Minibinder variants against pyridoxine 5'-phosphate synthase

The target is pyridoxine 5'-phosphate synthase from Bacteroidota.

Target sequence: MVKHAADTGCDRIELYTESYARNFHINKEMAIEDYVKAAEEANKLGLEINAGHDLNLDNLNYFQKNIINLKEVSIGHALICDALYYGLENTIQAYLRQLRNY

Starting minibinder: HIRRIRRYLTLGDARFQGDFFRDEETGRLVAVELRVSDPPGWYITSDLDDPEDARRIGRNFGVN

A model of the two together, with the target as the first chain:
Amino acid sequence: MVKHAADTGCDRIELYTESYARNFHINKEMAIEDYVKAAEEANKLGLEINAGHDLNLDNLNYFQKNIINLKEVSIGHALICDALYYGLENTIQAYLRQLRNY
Amino acid sequence: HIRRIRRYLTLGDARFQGDFFRDEETGRLVAVELRVSDPPGWYITSDLDDPEDARRIGRNFGVN
């Protein structure tokens, strides 16, 4: 629970994004709705947000645009697949751009 | 027993930390936990438990 994590001294929550990734190409607004609500609750509690699983170059930018206080993303095997085409450095730069890298 | 081997790498502006896990009986990498930082901003993590993926990433860090 978001509140319990704050009470234990952990300053973050983890959003498990398999459902978002699965539904992104079907209806991205509905896919992200519950994640937006969870992020707003975490922000009220002063918690930072990690998200992961099945995030990739197609779906990451929309996710990060709508999720406040997103600080960390986990990328799985998609990273290796992208790196076969672009190399590790170029792949990481592409992911950073999706995060509104700045 | 599994041994953790931690290595660091900078490519362009990105700072990488790789934790490589080697099976001491076989001498083979079995997993990697990759962390990338772009302070003060974002962190990217990738936890890969496929030995082939660990070996491919390891080559960038000088780990076999």

Every structure and every effect on binding described here is a computational prediction, and none has been measured.

Variant 1. Thr45Tyr/Ser46Val, in binder strand 4, comes out behind the starting design in the prediction. In that design, the incumbent, Thr45 pairs its backbone with target Val73 and Ile75, hydrogen-bonds to the Val73 backbone through its side chain and rests against Glu72. Binder Ser46 hydrogen-bonds to the backbone of target Ile75. The variant has no reliable placement on the target. Small hydroxyl side chains may suit this close approach of backbones, but the two mutations cannot be judged separately.

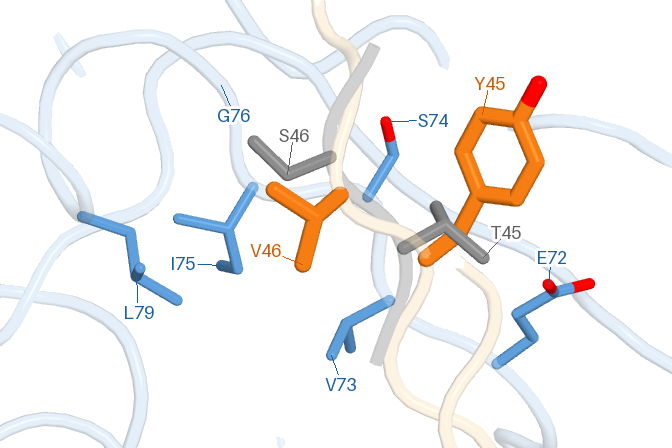
Thr45Tyr/Ser46Val beside target Glu72, Val73 and Ile75, with old side chains in gray, new ones in orange and target residues in blue. Here and below, any dashes link polar atoms that lie close in one sampled model; the text counts only contacts that most of the models share.

Variant 2. With Gly12Arg, in a binder loop, the modelled interface deteriorates sharply. The Gly12 backbone hydrogen-bonds to target Glu89, whereas the arginine variant cannot be positioned with confidence. A positive charge near a glutamate looks attractive, but the loop may need a backbone shape or a close fit that glycine allows.

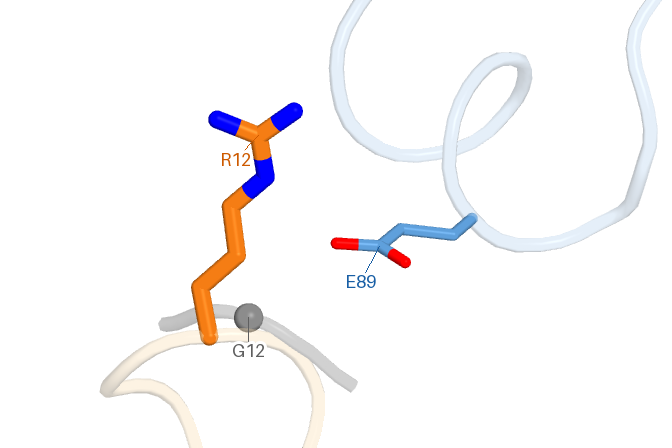
Gly12Arg near target Glu89, with the variant laid onto the earlier design's pose.

Variant 3. Asp53Glu, in binder helix 1, is predicted to be very harmful. Asp53 hydrogen-bonds to target His77 and lies against Ile80; with glutamate, no dependable binding mode emerges. The charge is unchanged, so the extra methylene may be hard to accommodate here.

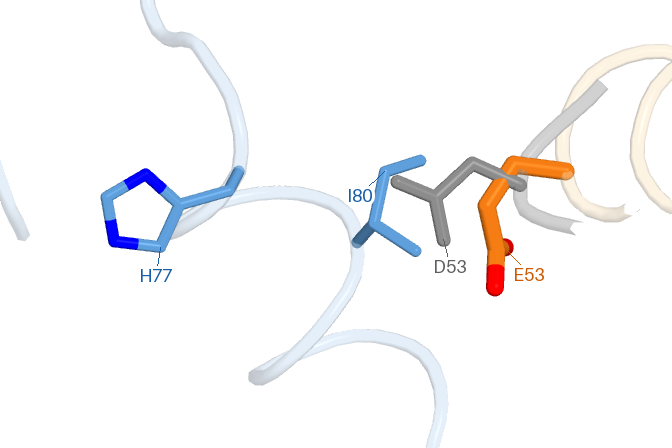
Asp53Glu with target His77 and Ile80.

Variant 4. The prediction puts Ser46Phe/Asn60Ile behind the incumbent. Phenylalanine removes the strand 4 hydroxyl that bonds to the backbone of target Ile75, while isoleucine replaces a helix 1 residue touching target Leu88. The resulting pose is uncertain. Both variants that replace binder Ser46 fare worse, which suggests a preference for a small polar residue, though neither isolates it.

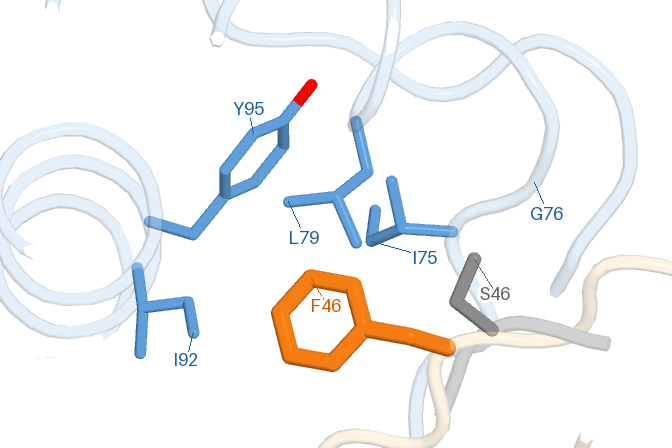
Ser46Phe among target Ile75, Gly76, Leu79, Ile92 and Tyr95.

Variant 5. Tyr43Pro, in binder strand 4, makes the modelled interface deteriorate badly. Tyr43 pairs its backbone with target Lys71 and Val73 and leans on Glu72. No convincing complex is predicted with proline, which lacks an amide hydrogen and fits poorly in a regular strand. It probably breaks the pairing between the chains.

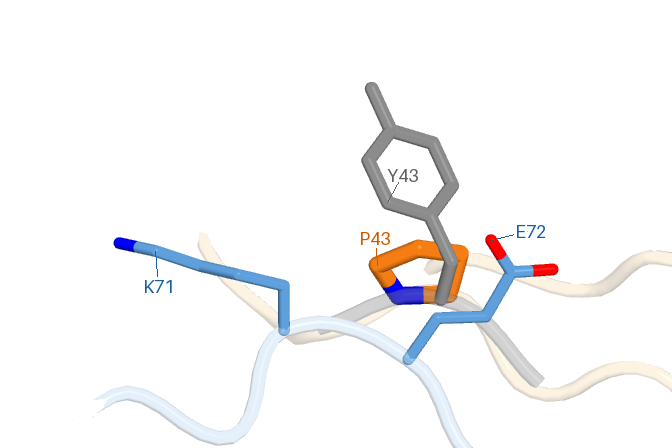
Tyr43Pro alongside target Lys71 and Glu72.

Variant 6. Leu34Phe, in binder strand 3, is predicted to be harmless but brings no clear gain, so the incumbent stays. Leu34 only grazes target Leu79 and Leu88, while the larger ring settles against Leu79. The position appears to have room for more hydrophobic bulk without needing it.

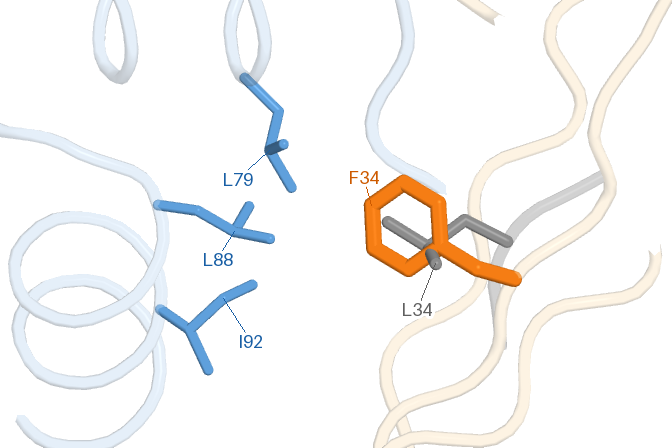
Leu34Phe near target Leu79, Leu88 and Ile92.

Variant 7. Val36Ile/Ile44Leu comes out far behind in the prediction. Val36, in binder strand 3, touches target Ile92, and Ile44, in binder strand 4, sits among target Val73, Tyr95, Leu96 and Leu99. Both replacements are hydrophobic, yet the variant finds no trustworthy pose. This patch seems sensitive to side-chain shape, although either mutation could be responsible.

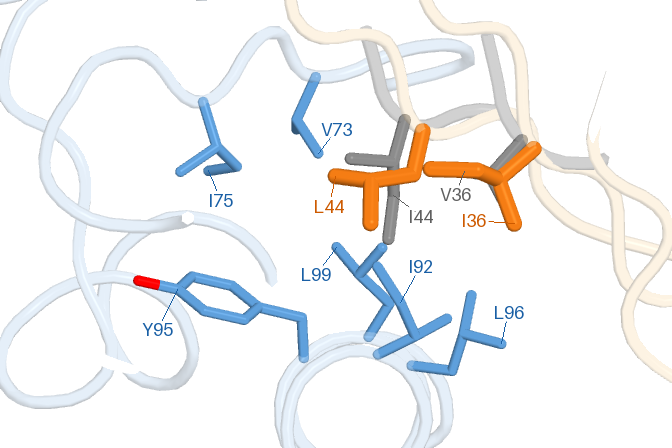
Val36Ile/Ile44Leu with target Val73, Ile92, Tyr95, Leu96 and Leu99.

Variant 8. The modelled interface deteriorates with Asp38Asn, in binder strand 3. Asp38 rests on target Leu96, and the placement of the asparagine variant is unresolved. That packing does not explain why a side chain of similar size does worse. The negative charge may matter, since target Arg100 is nearby.

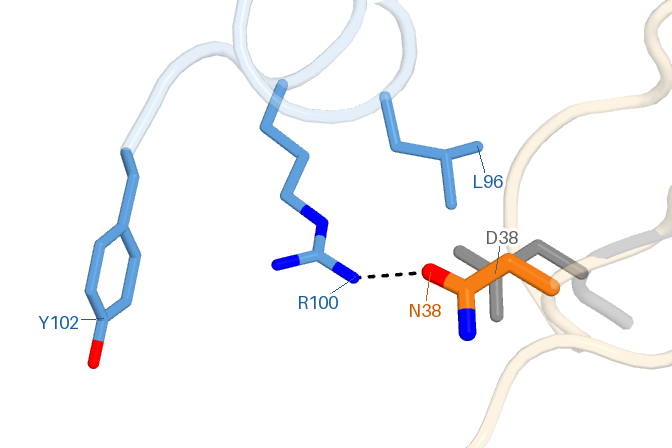
Asp38Asn near target Leu96, Arg100 and Tyr102.

Variant 9. Ile44Ala is predicted to be severely harmful. A methyl group replaces the branched binder side chain that reaches target Val73, Tyr95, Leu96 and Leu99, and the binder no longer docks convincingly. Alanine probably leaves this hydrophobic site underfilled.

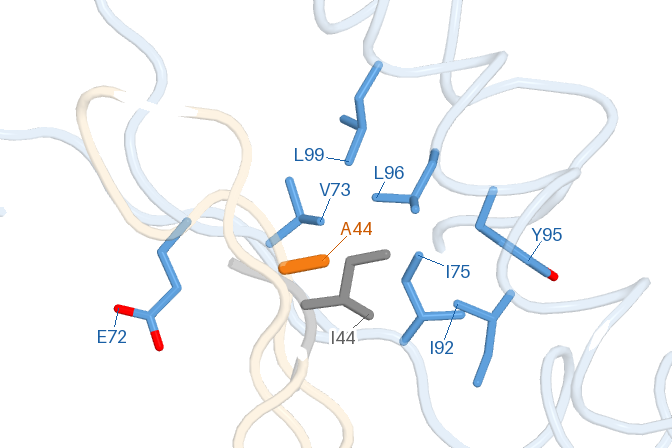
Ile44Ala facing target Val73, Tyr95, Leu96 and Leu99.

Variant 10. Phe16Tyr/Ile44Ser falls far behind in the prediction, with no reliable pose. Tyrosine adds a hydroxyl to the binder strand 2 ring that meets target Leu88 and Ile92, while serine puts a short polar group into the hydrophobic site of binder Ile44. Given Ile44Ala, the serine could account for the loss, leaving the effect of tyrosine unknown.

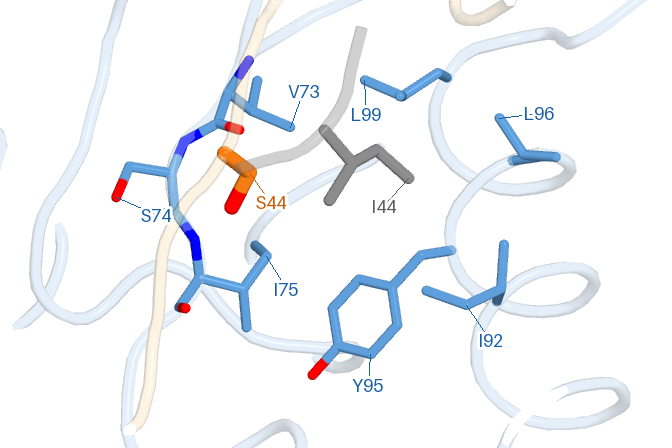
Ile44Ser laid onto the earlier design's pose, among target Val73, Ile75, Tyr95, Leu96 and Leu99.

Variant 11. With Leu34Glu, the modelled interface deteriorates greatly. Binder Leu34 makes only glancing contact with target Leu79 and Leu88, yet glutamate leaves the complex without a well-defined arrangement. Since phenylalanine is tolerated, the likely cost is placing a charge in nonpolar surroundings.

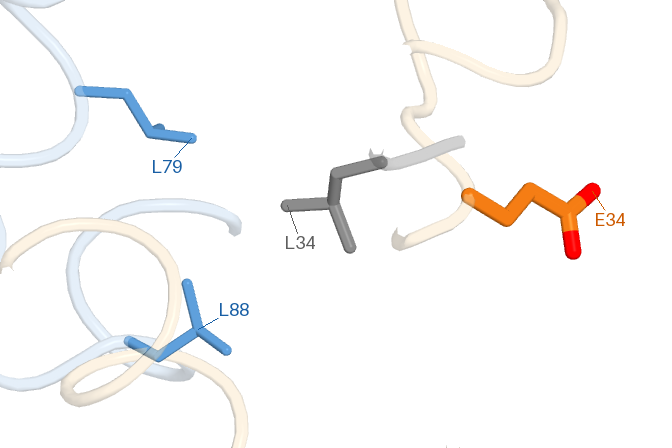
Leu34Glu laid onto the earlier design's pose, near target Leu79 and Leu88.

Variant 12. Pro40Glu, in a binder loop, comes out far ahead in the prediction and becomes the incumbent. Pro40 has no persistent contact with the target, whereas glutamate lies against target Arg100 and forms a salt bridge with it. Elsewhere, binder Arg56 gains contact with target Leu84. Charge pairing is the likeliest explanation, though removing proline may also relax the loop.

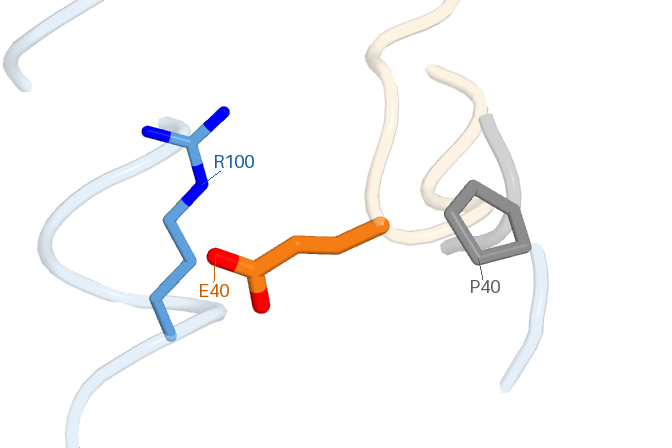
Pro40Glu beside target Arg100.

Variant 13. Glu40Arg is predicted to be very harmful, and binder Glu40 is kept. The packing and salt bridge with target Arg100 give way to positive charges close together. The reversal supports the inference that negative charge is what suits this position.

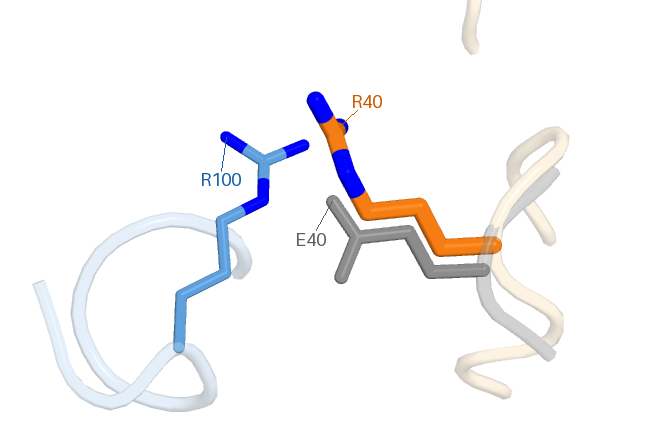
Glu40Arg beside target Arg100.

Variant 14. The prediction places Asp53Asn far behind the incumbent. The binder's asparagine still touches target Ile80 but loses the hydrogen bond to His77. One reading is that a polar group here is costly when it has no partner.

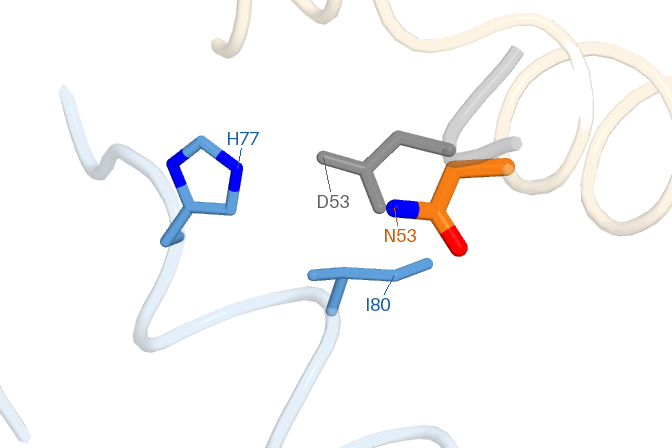
Asp53Asn with target His77 and Ile80.

Variant 15. With Asp53Ala, the modelled interface improves, and the mutation joins Pro40Glu in the incumbent. Alanine gives up the contacts with target His77 and Ile80 and meets Leu84 instead. Binder Val32 and Leu34 now reach target Ile80, and binder Ala14 reaches target Ile92. Hydrogen bonds from binder Gly12 to target Glu89 and from binder Ser46 to target Ile75 are lost, as is the contact of binder Thr45 with target Glu72. The bond to His77 is therefore dispensable. A small nonpolar residue may permit a repacking that glutamate and asparagine do not.

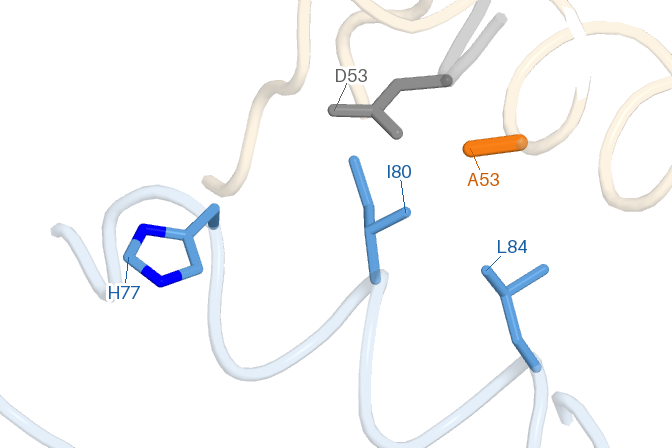
Asp53Ala with target His77, Ile80 and Leu84.

Variant 16. Trp42Ile, in binder strand 4, is predicted to be harmful and is dropped. Tryptophan spans target Leu70, Lys71 and Leu99 and hydrogen-bonds to Tyr102; isoleucine keeps only Leu99. Binder Glu40 also loses its hold on target Arg100, and binder Ile44 trades target Leu96 for Ile75. A new salt bridge from binder Arg35 to target Glu72 does not compensate. The broad indole may both cover this surface and steady the neighbouring loop.

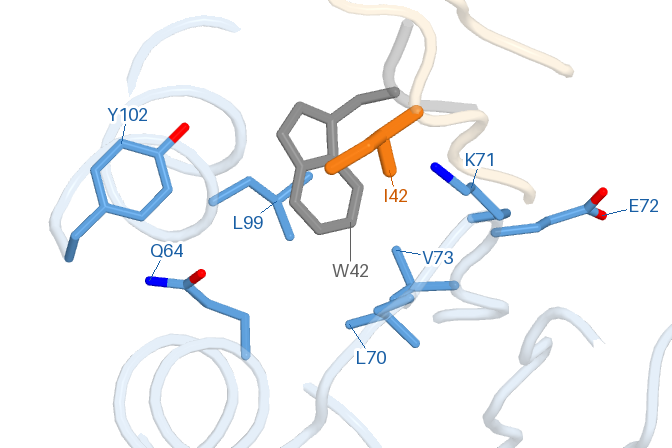
Trp42Ile among target Gln64, Leu70, Lys71, Leu99 and Tyr102.

Variant 17. Phe16Val/Leu48Ser comes out ahead in the prediction, and both mutations are carried forward. In binder strand 2, valine keeps target Ile92 but releases Leu88; in strand 4, serine keeps target Ile80 but releases His77. The backbones of binder Leu11 and Gly12 gain hydrogen bonds to target Gln93 and Glu89, respectively, and binder Arg35 forms a salt bridge with target Glu72. Binder Ala14 and Val32 lose their recently gained contacts. Smaller side chains may let the binder settle differently, but neither mutation can be credited alone.

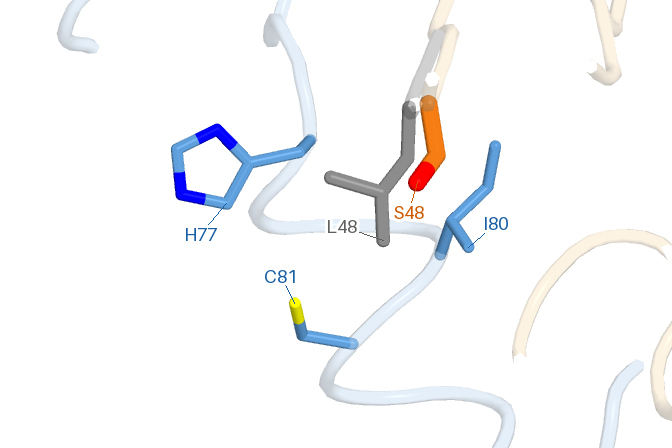
Leu48Ser near target His77, Ile80 and Cys81.

Variant 18. Asn60Glu, in binder helix 1, leaves the modelled interface about level, and the incumbent stands. Both side chains rest against target Leu88, and the added charge finds no partner on the target. This contact seems to accept either an amide or a carboxylate.

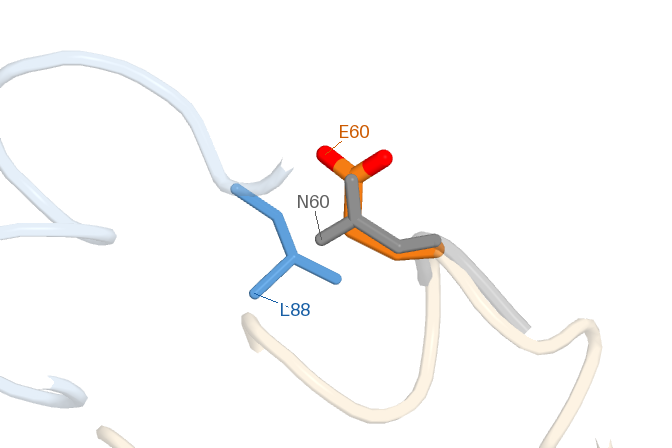
Asn60Glu beside target Leu88.

The best design overall is variant 17, which carries Phe16Val/Pro40Glu/Leu48Ser/Asp53Ala. It comes out far ahead of the starting design in the prediction, and its interface is modelled with confidence.

Final sequence: HIRRIRRYLTLGDARVQGDFFRDEETGRLVAVELRVSDPEGWYITSDSDDPEAARRIGRNFGVN

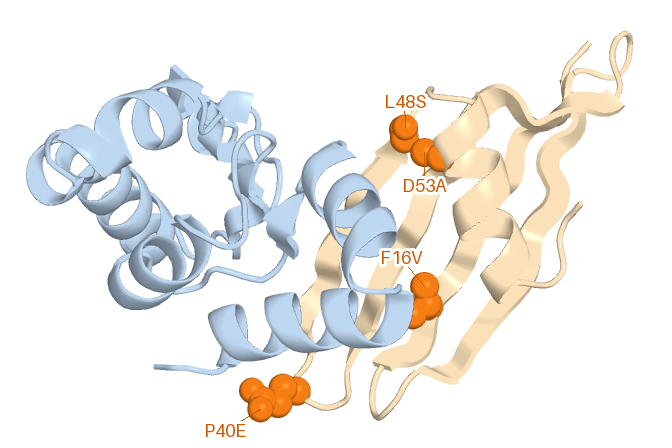
The whole final complex, with the target in pale blue, the binder in pale orange and the side chains that differ from the start as orange spheres.

Against this target, the predictions favor a binder strand, here residues 43 to 47, that pairs its backbone with target Lys71, Val73, Ile75 and Gly76. Binder Ile44 fills the hydrophobic site formed by target Val73, Ile75, Tyr95, Leu96 and Leu99, and binder Trp42 provides a large aromatic surface beside it. Small hydroxyl side chains appear to suit binder positions 45 and 46, although that evidence comes only from paired mutations.

Around this strand, the predictions favor acidic residues facing target Arg100, which forms salt bridges with binder Asp13, Asp38 and Glu40 in the final model. On the binder they also favor glycine at 12, a hydrophobic residue at 34, alanine at 53, and valine at 16 together with serine at 48. They disfavor proline at 43, a small residue at 44, isoleucine at 42, arginine at 12 or 40, asparagine at 38, glutamate at 34, and glutamate or asparagine at 53.